# Redesigning a nanobody against a ribosomal L7Ae family protein

Our target is a ribosomal L7Ae/L30e/S12e/Gadd45 family protein from Bacillota.

Target sequence: MNDSLLPSIGLARKAGKLILGFDAVSTACKNGTAALVLLSEDLSPKSRKEIVRIAQQYEIRWFDAPFQMGDIDRLLHKRAGILAVSDEGFVRMFLKHLPAHEKEDQTI

Starting nanobody, numbered sequentially: QVQLVESGGGSVQAGGSLRLSCAASGVTSSIRFMGWFRQAPGKQREFVAAIFPKSGGTYYADSVKGRFTITRDNAKNTMYLQMDSLKPEDTAVYYCNAFPPSSSGLYEDYWGQGTQVTVSS

Here is the predicted structure of the unmutated complex.
């Protein structure tokens, strides 16, 4: 697990810049408040397909990220597999803390 | 267990500078980030800046970008916030924050008591 990813999620939550869950993230994609979407490794294929389609439709950048819904539950006391950040500073923070292999693949 | 002590707050005229310090002590095997938040009277607490010691990454709220600089002295477990070109809207209580993992595998928030920054016109 990325040593800085969960702390980054916690910081975004405390800063009021984290959006949690399918419905809230879908709404944020549609109204342009989502700047980046992150998906847990254990997100169901159905939920993943639905949120990726929405993110693609509204041109919101998204990534699979190395966390489980259980990690979010322990960190934030709320189980979620779909997250978004609403702030470009936090986008840069997350991109720096994603594994370099995944980041390189997505920029090609 | 982490304890955070802020210092460096005070009163300055608009356009002036201040430097805040936050010293971390206690059982600190791995602080994963340190940051500054602020709260003005009648407003919600807002993010100001953060630093991740391992990567050296720094992050700023848009309202302070270009005016504030966060740094860390790893040897002293001390974080600094250099605040230049201060504006009256920067007036707030500034809080130091750290978010290390606990022994139970959960993350715990640690906050300082706050330091007042007042910027007058």
């Amino acid at each position: 697990m990325n040593d800085s990813l969960l702390p980054s999620i916690g910081l975004a939550r405390k800063a009021g810049k984290l959006i949690l869950g399918f419905d809230a993230v879908s709404t944020a994609c549609k109204n342009g408040t989502a700047a980046l979407v992150l998906l847990s490794e254990d997100l169901s294929p159905k939920s993943r397909k639905e949120i990726v389609r929405i993110a693609q439709q509204y041109e919101i950048r998204w990534f699979d990220a190395p966390f489980q819904m259980g990690d979010i539950d322990r960190l934030l006391h709320k189980r979620a597999g779909i997250l978004a950040v609403s702030d470009e500073g936090f986008v840069r923070m997350f991109l720096k803390h994603l594994p370099a292999h995944e980041k390189e693949d997505q920029t090609i | 267990q982490v304890q955070l002590v802020e210092s460096g707050g005070g009163s300055v005229q608009a356009g002036g500078s201040l430097r805040l310090s936050c010293a971390a002590s206690g059982v600190t095997s791995s602080i994963r980030f340190m940051g500054w938040f602020r709260q003005a009277p009648g407003k919600q607490r807002e993010f100001v800046a953060a630093i991740f010691p391992k990567s050296g990454g720094t992050y700023y709220a848009d309202s302070v970008k270009g005016r504030f600089t966060i740094t860390r002295d790893n040897a002293k477990n001390t974080m600094y916030l250099q605040m230049d070109s201060l504006k009256p809207e920067d007036t707030a209580v500034y809080y130091c924050n750290a978010f290390p993992p606990s022994s139970s595998g959960l993350y715990e928030d640690y906050w300082g008591q706050g330091t007042q920054v007042t910027v007058s016109s």

Every structure and change in binding here is a computational prediction, unconfirmed by measurement.

## Asparagine in place of Ser55, arginine in place of Tyr107, asparagine in place of Asp109

In the nanobody's CDR2, Ser55 hydrogen-bonds to target His97. In CDR3, Tyr107 rests on target Leu6 and Leu75, and Asp109 forms a salt bridge with target Lys14. The variant ranks far worse, with no reliable pose. Losing aromatic packing and a charge pair could both matter.

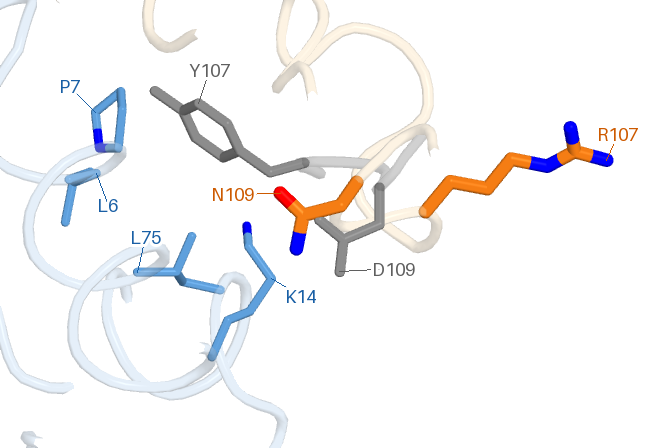
Arg107 and Asn109 overlaid on the earlier pose near Leu6, Lys14 and Leu75, with old side chains gray, new ones orange and target residues blue. These views use one predicted model apiece and draw its polar contacts as dashes; the description keeps to bonds found in a majority of the models.

## Alanine in place of Gly56, serine in place of Tyr59, glycine in place of Asp109

In CDR2, Gly56 has no lasting contact, while Tyr59 covers target Met93 and His97. Asp109 pairs with target Lys14. Predicted binding is reduced. The pose is uncertain, but serine probably covers too little, and glycine cannot form the salt bridge.

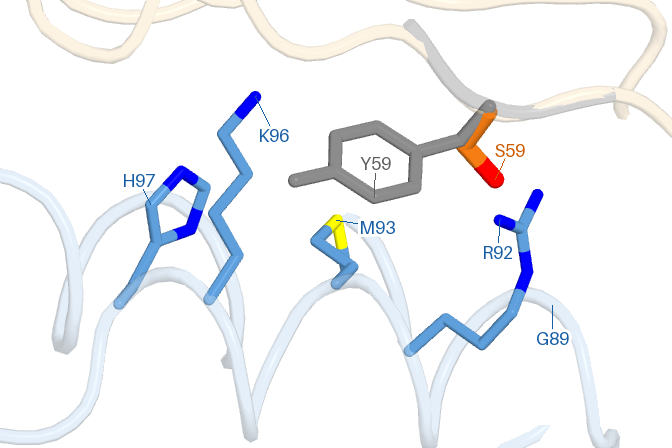
Ser59 overlaid on the earlier pose near target Met93 and His97.

## Proline in place of Phe52, alanine in place of Pro100, isoleucine in place of Leu106

Phe52 of CDR2 lies against target Ser8, Leu11, Met93 and His97; the other two, in CDR3, lack steady contacts. The calculation strongly disfavors this variant and cannot place it confidently. I suspect the lost phenyl ring.

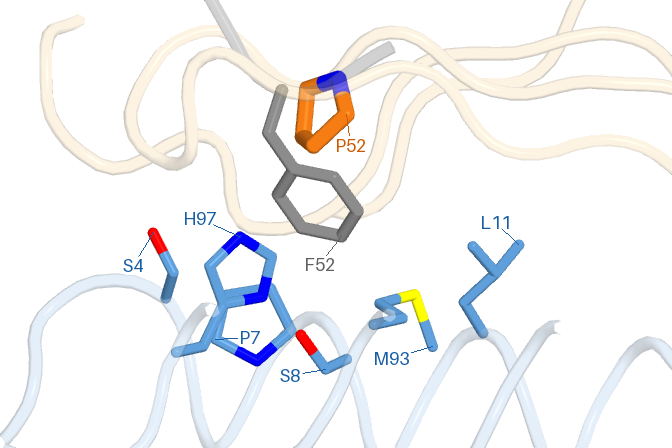
Pro52 overlaid on the earlier pose near target Leu11 and Met93.

## Methionine in place of Phe52, leucine in place of Phe99

Phe52 occupies that same patch, and Phe99 of CDR3 meets target Pro7 and Leu75. The variant ranks much worse, without a trustworthy pose. Both replacements are hydrophobic, so shape may matter.

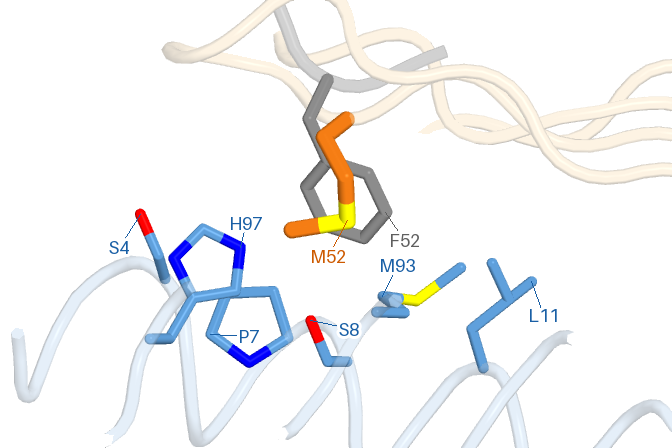
Met52 near target Leu11, Met93 and His97.

## Tyrosine in place of Phe52

Here we add only a hydroxyl to the ring touching target Leu11 and Met93. Predicted binding is sharply reduced, and no dependable pose emerges. Perhaps the site has neither room nor a partner for that hydroxyl.

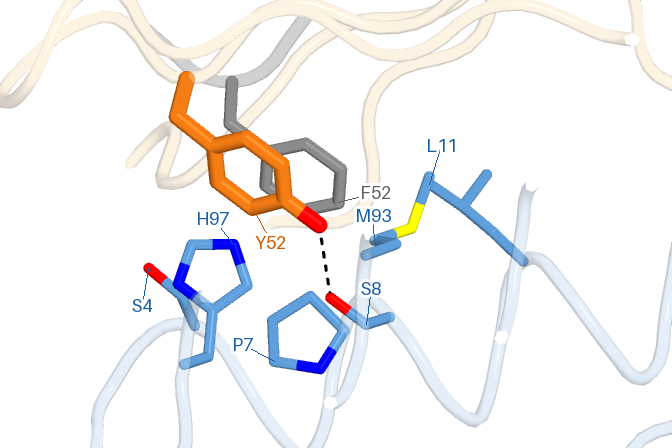
Tyr52 near target Ser8, Leu11 and Met93.

## Valine in place of Phe33, arginine in place of Tyr59

Phe33 of CDR1 contacts target Pro7, Leu11 and Lys14; Tyr59 covers target Met93 and His97. This pair is expected to reduce affinity. The pose is unresolved, though losing either ring could loosen the packing.

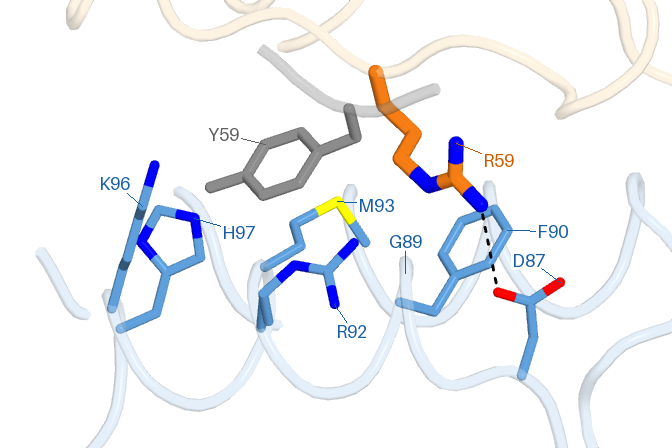
Arg59 near target Arg92, Met93 and Lys96.

## Threonine in place of Pro53, aspartate in place of Gly57, asparagine in place of Ser102

Gly57 of CDR2 grazes target Lys96; Pro53 (CDR2) and Ser102 (CDR3) have no steady partners. The modelled interface improves, and this variant becomes the parent sequence. Asp57 forms a salt bridge with Lys96, Phe99 gains target Gly10, and Thr53 and Asn102 stay free. The charge pair is a plausible reason, though not tested alone.

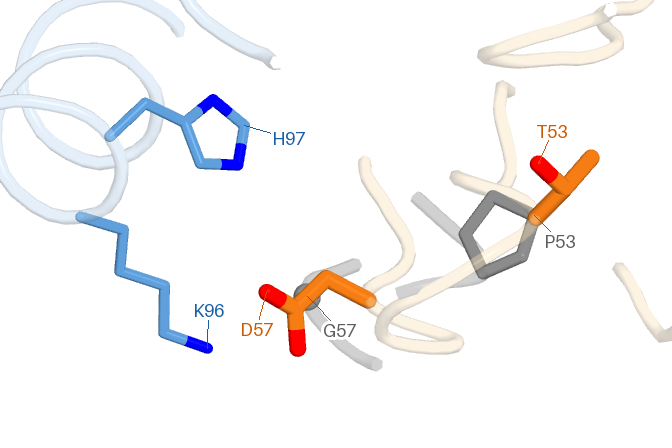
Asp57 and Thr53, with target Lys96 and His97.

## Glutamate in place of Tyr59, tryptophan in place of Phe99

Tyr59 now touches target Met93, and Phe99 target Gly10 and Leu75. The variant ranks worse. Glu59 keeps Met93, and Trp99 meets target Gly10, Lys14 and Leu76, but Arg32, Phe52 and Asp57 lose some packing. The larger ring may unsettle the fit, and glutamate suits methionine poorly.

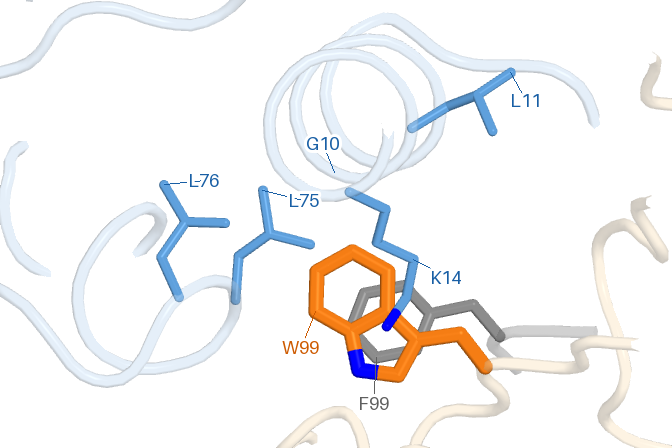
Trp99 near target Gly10, Lys14 and Leu76.

## Tryptophan in place of Asp57, tyrosine in place of Asn97, tyrosine in place of Asp109

The aspartates pair with target Lys96 and Lys14, and Asn97 of CDR3 brushes Lys14. Predicted binding falls steeply, with no credible pose. Trading salt bridges for bulky rings is the likely cost.

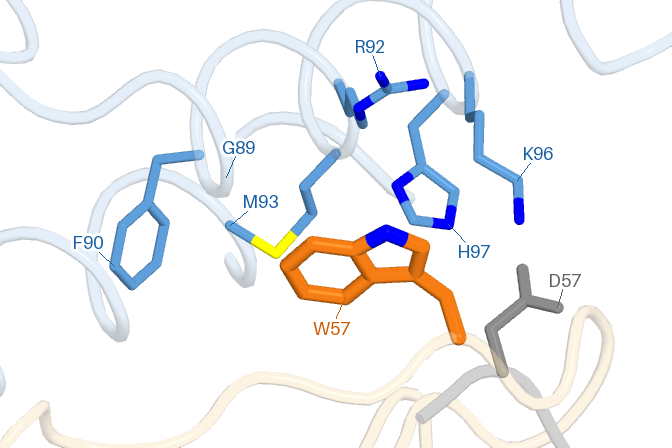
Trp57 near target Met93, Lys96 and His97.

## Glycine in place of Ser104

Ser104 of CDR3 has no regular partner. Predicted binding is essentially unchanged, so the parent sequence stays. Gly104 skims target Arg74 and Phe52 gains target Ser4, apparently to little effect.

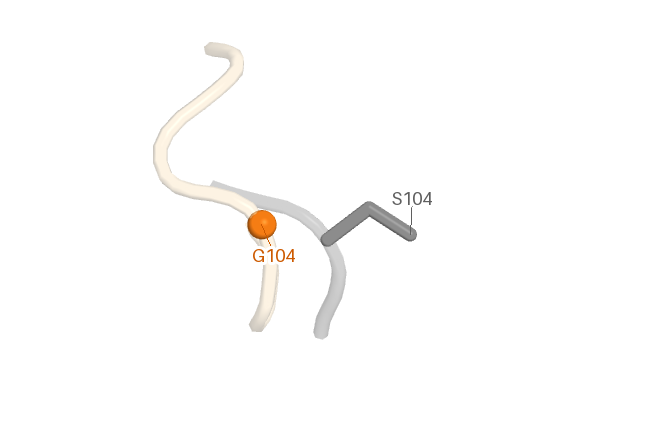
Gly104, with no target residue close enough to draw.

## Tyrosine in place of Phe33, glutamate in place of Asp57, asparagine in place of Tyr107

Phe33 touches target Pro7 and Leu11, Asp57 pairs with target Lys96, and Tyr107 contacts target Leu75. The modelled interface deteriorates. Tyr33 adds a hydrogen bond to target Lys14, Glu57 keeps the salt bridge, and Asn107 trades Leu75 for a hydrogen bond to target His77. The new bonds may not repay the lost packing.

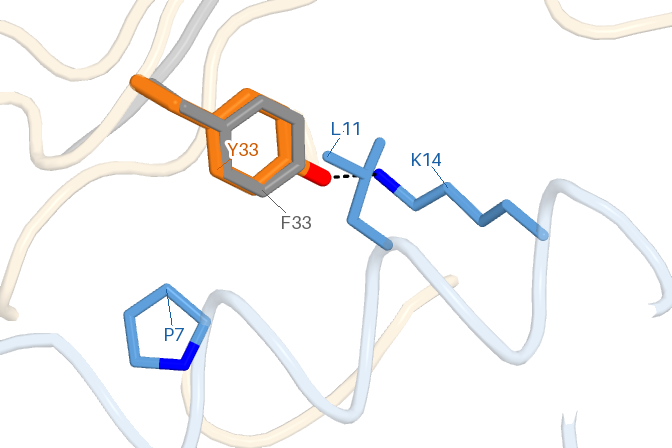
Tyr33 near target Pro7, Leu11 and Lys14.

## Threonine in place of Ala50, glutamate in place of Gly105, methionine in place of Tyr107

Ala50 of CDR2 sits against target Leu11, Gly105 of CDR3 grazes target Arg74, and Tyr107 meets target Leu75. This combination is heavily disfavored by the calculation. Without a convincing pose, crowding at Leu11 and the missing ring remain guesses.

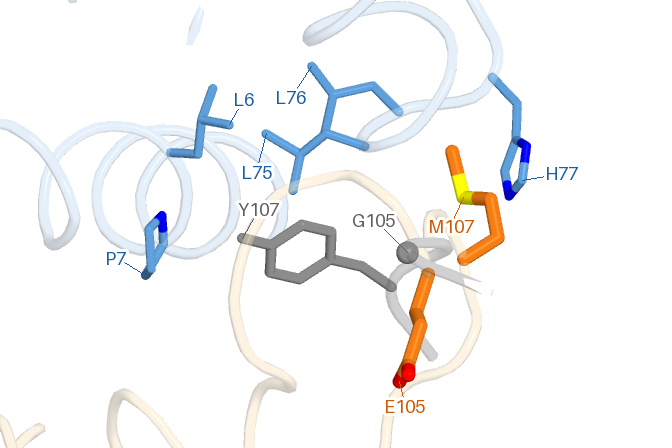
Met107 and Glu105 overlaid on the earlier pose near target Leu6, Leu75 and His77.

## Aspartate in place of Lys54, isoleucine in place of Leu106

Lys54 of CDR2 now only brushes target Asp3, while Leu106 leans on target Arg74. The pair is expected to enhance affinity, and we carry both forward. Asp54 has no steady contact, and Ile106 lightly touches target Arg74 and His77. Next door, Tyr107's backbone gains hydrogen bonds to Arg74's backbone and to His77, suggesting a better seated loop.

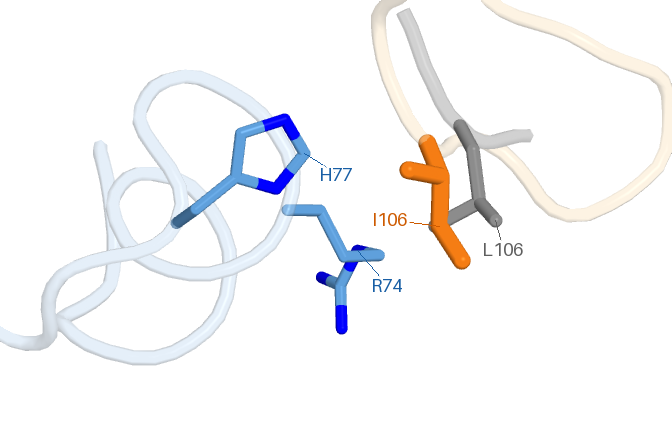
Ile106 near target Arg74 and His77.

## Isoleucine in place of Phe52, tyrosine in place of Phe99, isoleucine in place of Tyr107

On the target, Phe52 touches Pro7, Ser8, Leu11 and Met93; Phe99 touches Gly10, Lys14 and Leu75; and Tyr107 holds Arg74, Leu75 and His77. The variant ranks far worse. Ile52 keeps only Pro7 and Leu11, and Ile107 loses the Arg74 bond. Tyr99 hydrogen-bonds to Leu75's backbone, evidently too little to compensate.

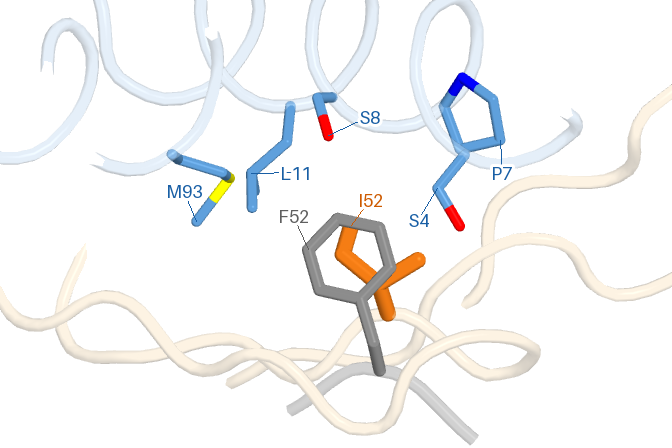
Ile52 near target Pro7, Leu11 and Met93.

## Histidine in place of Gly105

Gly105 lies just within reach of target Arg74. Predicted binding is reduced. His105 finds no stable partner, and Tyr107 loses its backbone bond to Arg74. Glycine may allow a loop shape that larger residues resist.

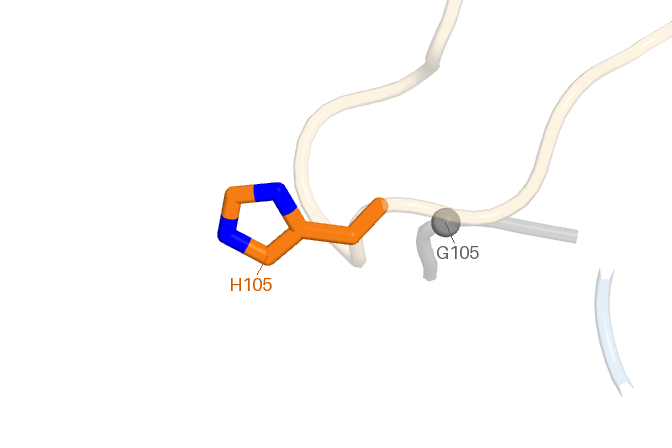
His105, with no target residue close enough to draw.

## Glutamine in place of Phe99

Phe99 lies against target Gly10, Lys14 and Leu75. The calculation favors this variant, our new parent sequence. Gln99 hydrogen-bonds to Lys14 and to Leu75's backbone, while Phe37, Phe52 and Asn97 gain contacts. A slender amide can both donate and accept hydrogen bonds, which probably suits this spot better than a ring.

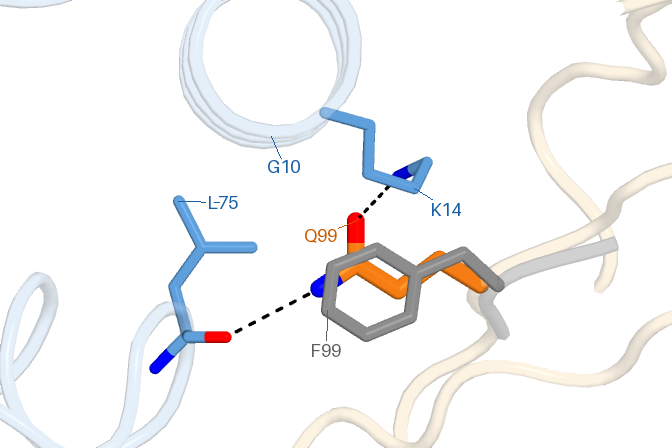
Gln99 near target Gly10, Lys14 and Leu75.

## Glutamate in place of Asn97, leucine in place of Ile106

Asn97 rests against target Lys14, and Ile106 skims target Arg74 and His77. The modelled interface deteriorates markedly. Glu97 forms a salt bridge with Lys14 and Leu106 meets Arg74, but Ala50, Phe52 and Tyr107 lose contacts. Lys14 already pairs with Asp109, so another acid may add little while disturbing the packing.

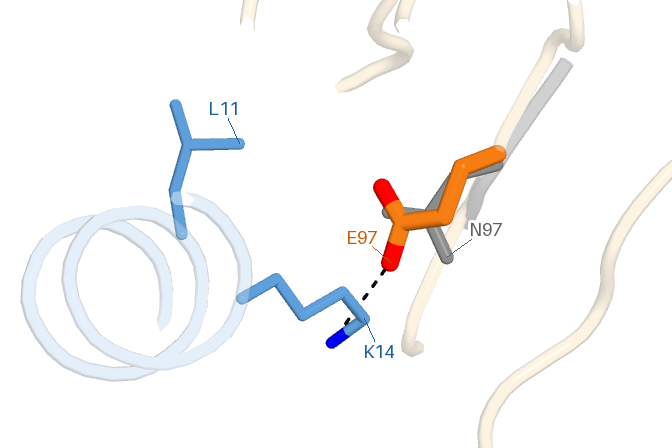
Glu97 near target Leu11 and Lys14.

## Threonine in place of Phe52, aspartate in place of Gly105

Phe52 spans target Ser4, Ser8, Leu11, Met93 and His97, and Gly105 grazes target Arg74. Predicted binding is greatly reduced. Neither replacement holds a contact, the nanobody shifts, and Gln99 loses its hydrogen bonds. An anchor has probably gone.

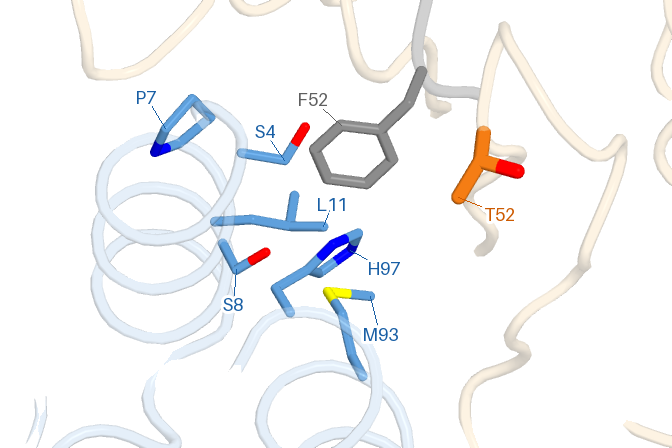
Thr52 with target Ser8, Leu11 and Met93.

## Threonine in place of Tyr107

Tyr107 covers target Leu6 and Leu75, and its backbone bonds to target Arg74 and His77. The mutation is expected to reduce affinity substantially. Thr107 still reaches Arg74 and Leu75 but loses Leu6 and His77, and Gln99 lets go of Leu75's backbone. The ring seems to brace the whole loop.

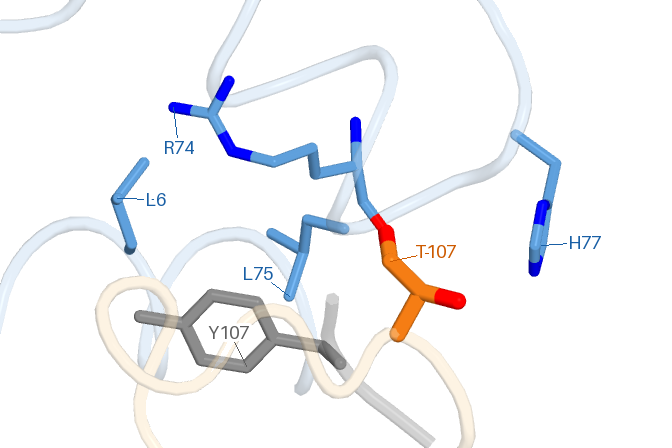
Thr107 with target Leu6, Arg74, Leu75 and His77.

## What this target wants from a binder

The best design carries Thr53, Asp54, Asp57, Gln99, Asn102 and Ile106. It ranks far better than the start, with a confidently predicted interface.

Final sequence: QVQLVESGGGSVQAGGSLRLSCAASGVTSSIRFMGWFRQAPGKQREFVAAIFTDSGDTYYADSVKGRFTITRDNAKNTMYLQMDSLKPEDTAVYYCNAQPPNSSGIYEDYWGQGTQVTVSS

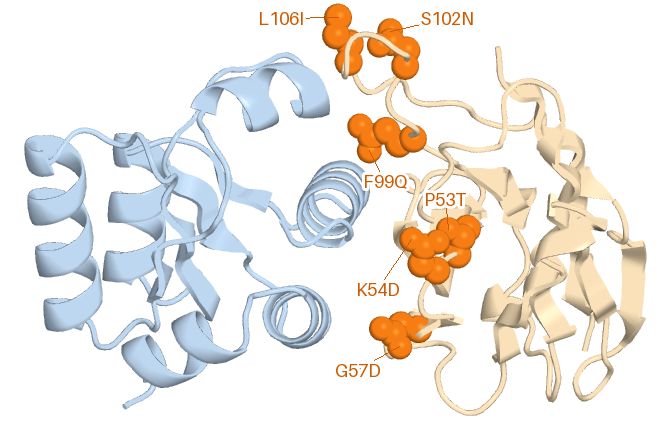
The final complex, with the target pale blue, the nanobody pale orange and mutated side chains as orange spheres.

The predictions favor a largely aromatic face over the target's helices. Keep Phe52 against target Leu11 and Met93, and Tyr107 against target Leu6 and Leu75. Phe33, Ala50, Tyr59 and the framework's Phe37, Phe47 and Trp111 complete that face.

Around it, they favor well-placed polar groups: Asp57 for target Lys96, Asp109 for target Lys14, and Gln99 linking Lys14 to Leu75's backbone. Gly105 and Ile106 accompany a loop whose backbone bonds to target Arg74 and His77. Asp54 has no demonstrated benefit of its own and sits near the like-charged target Asp3.

The calculations argue against even a hydroxyl on Phe52, against replacing Tyr107 or Gly105, and against accepting a new salt bridge or hydrogen bond at the price of established packing.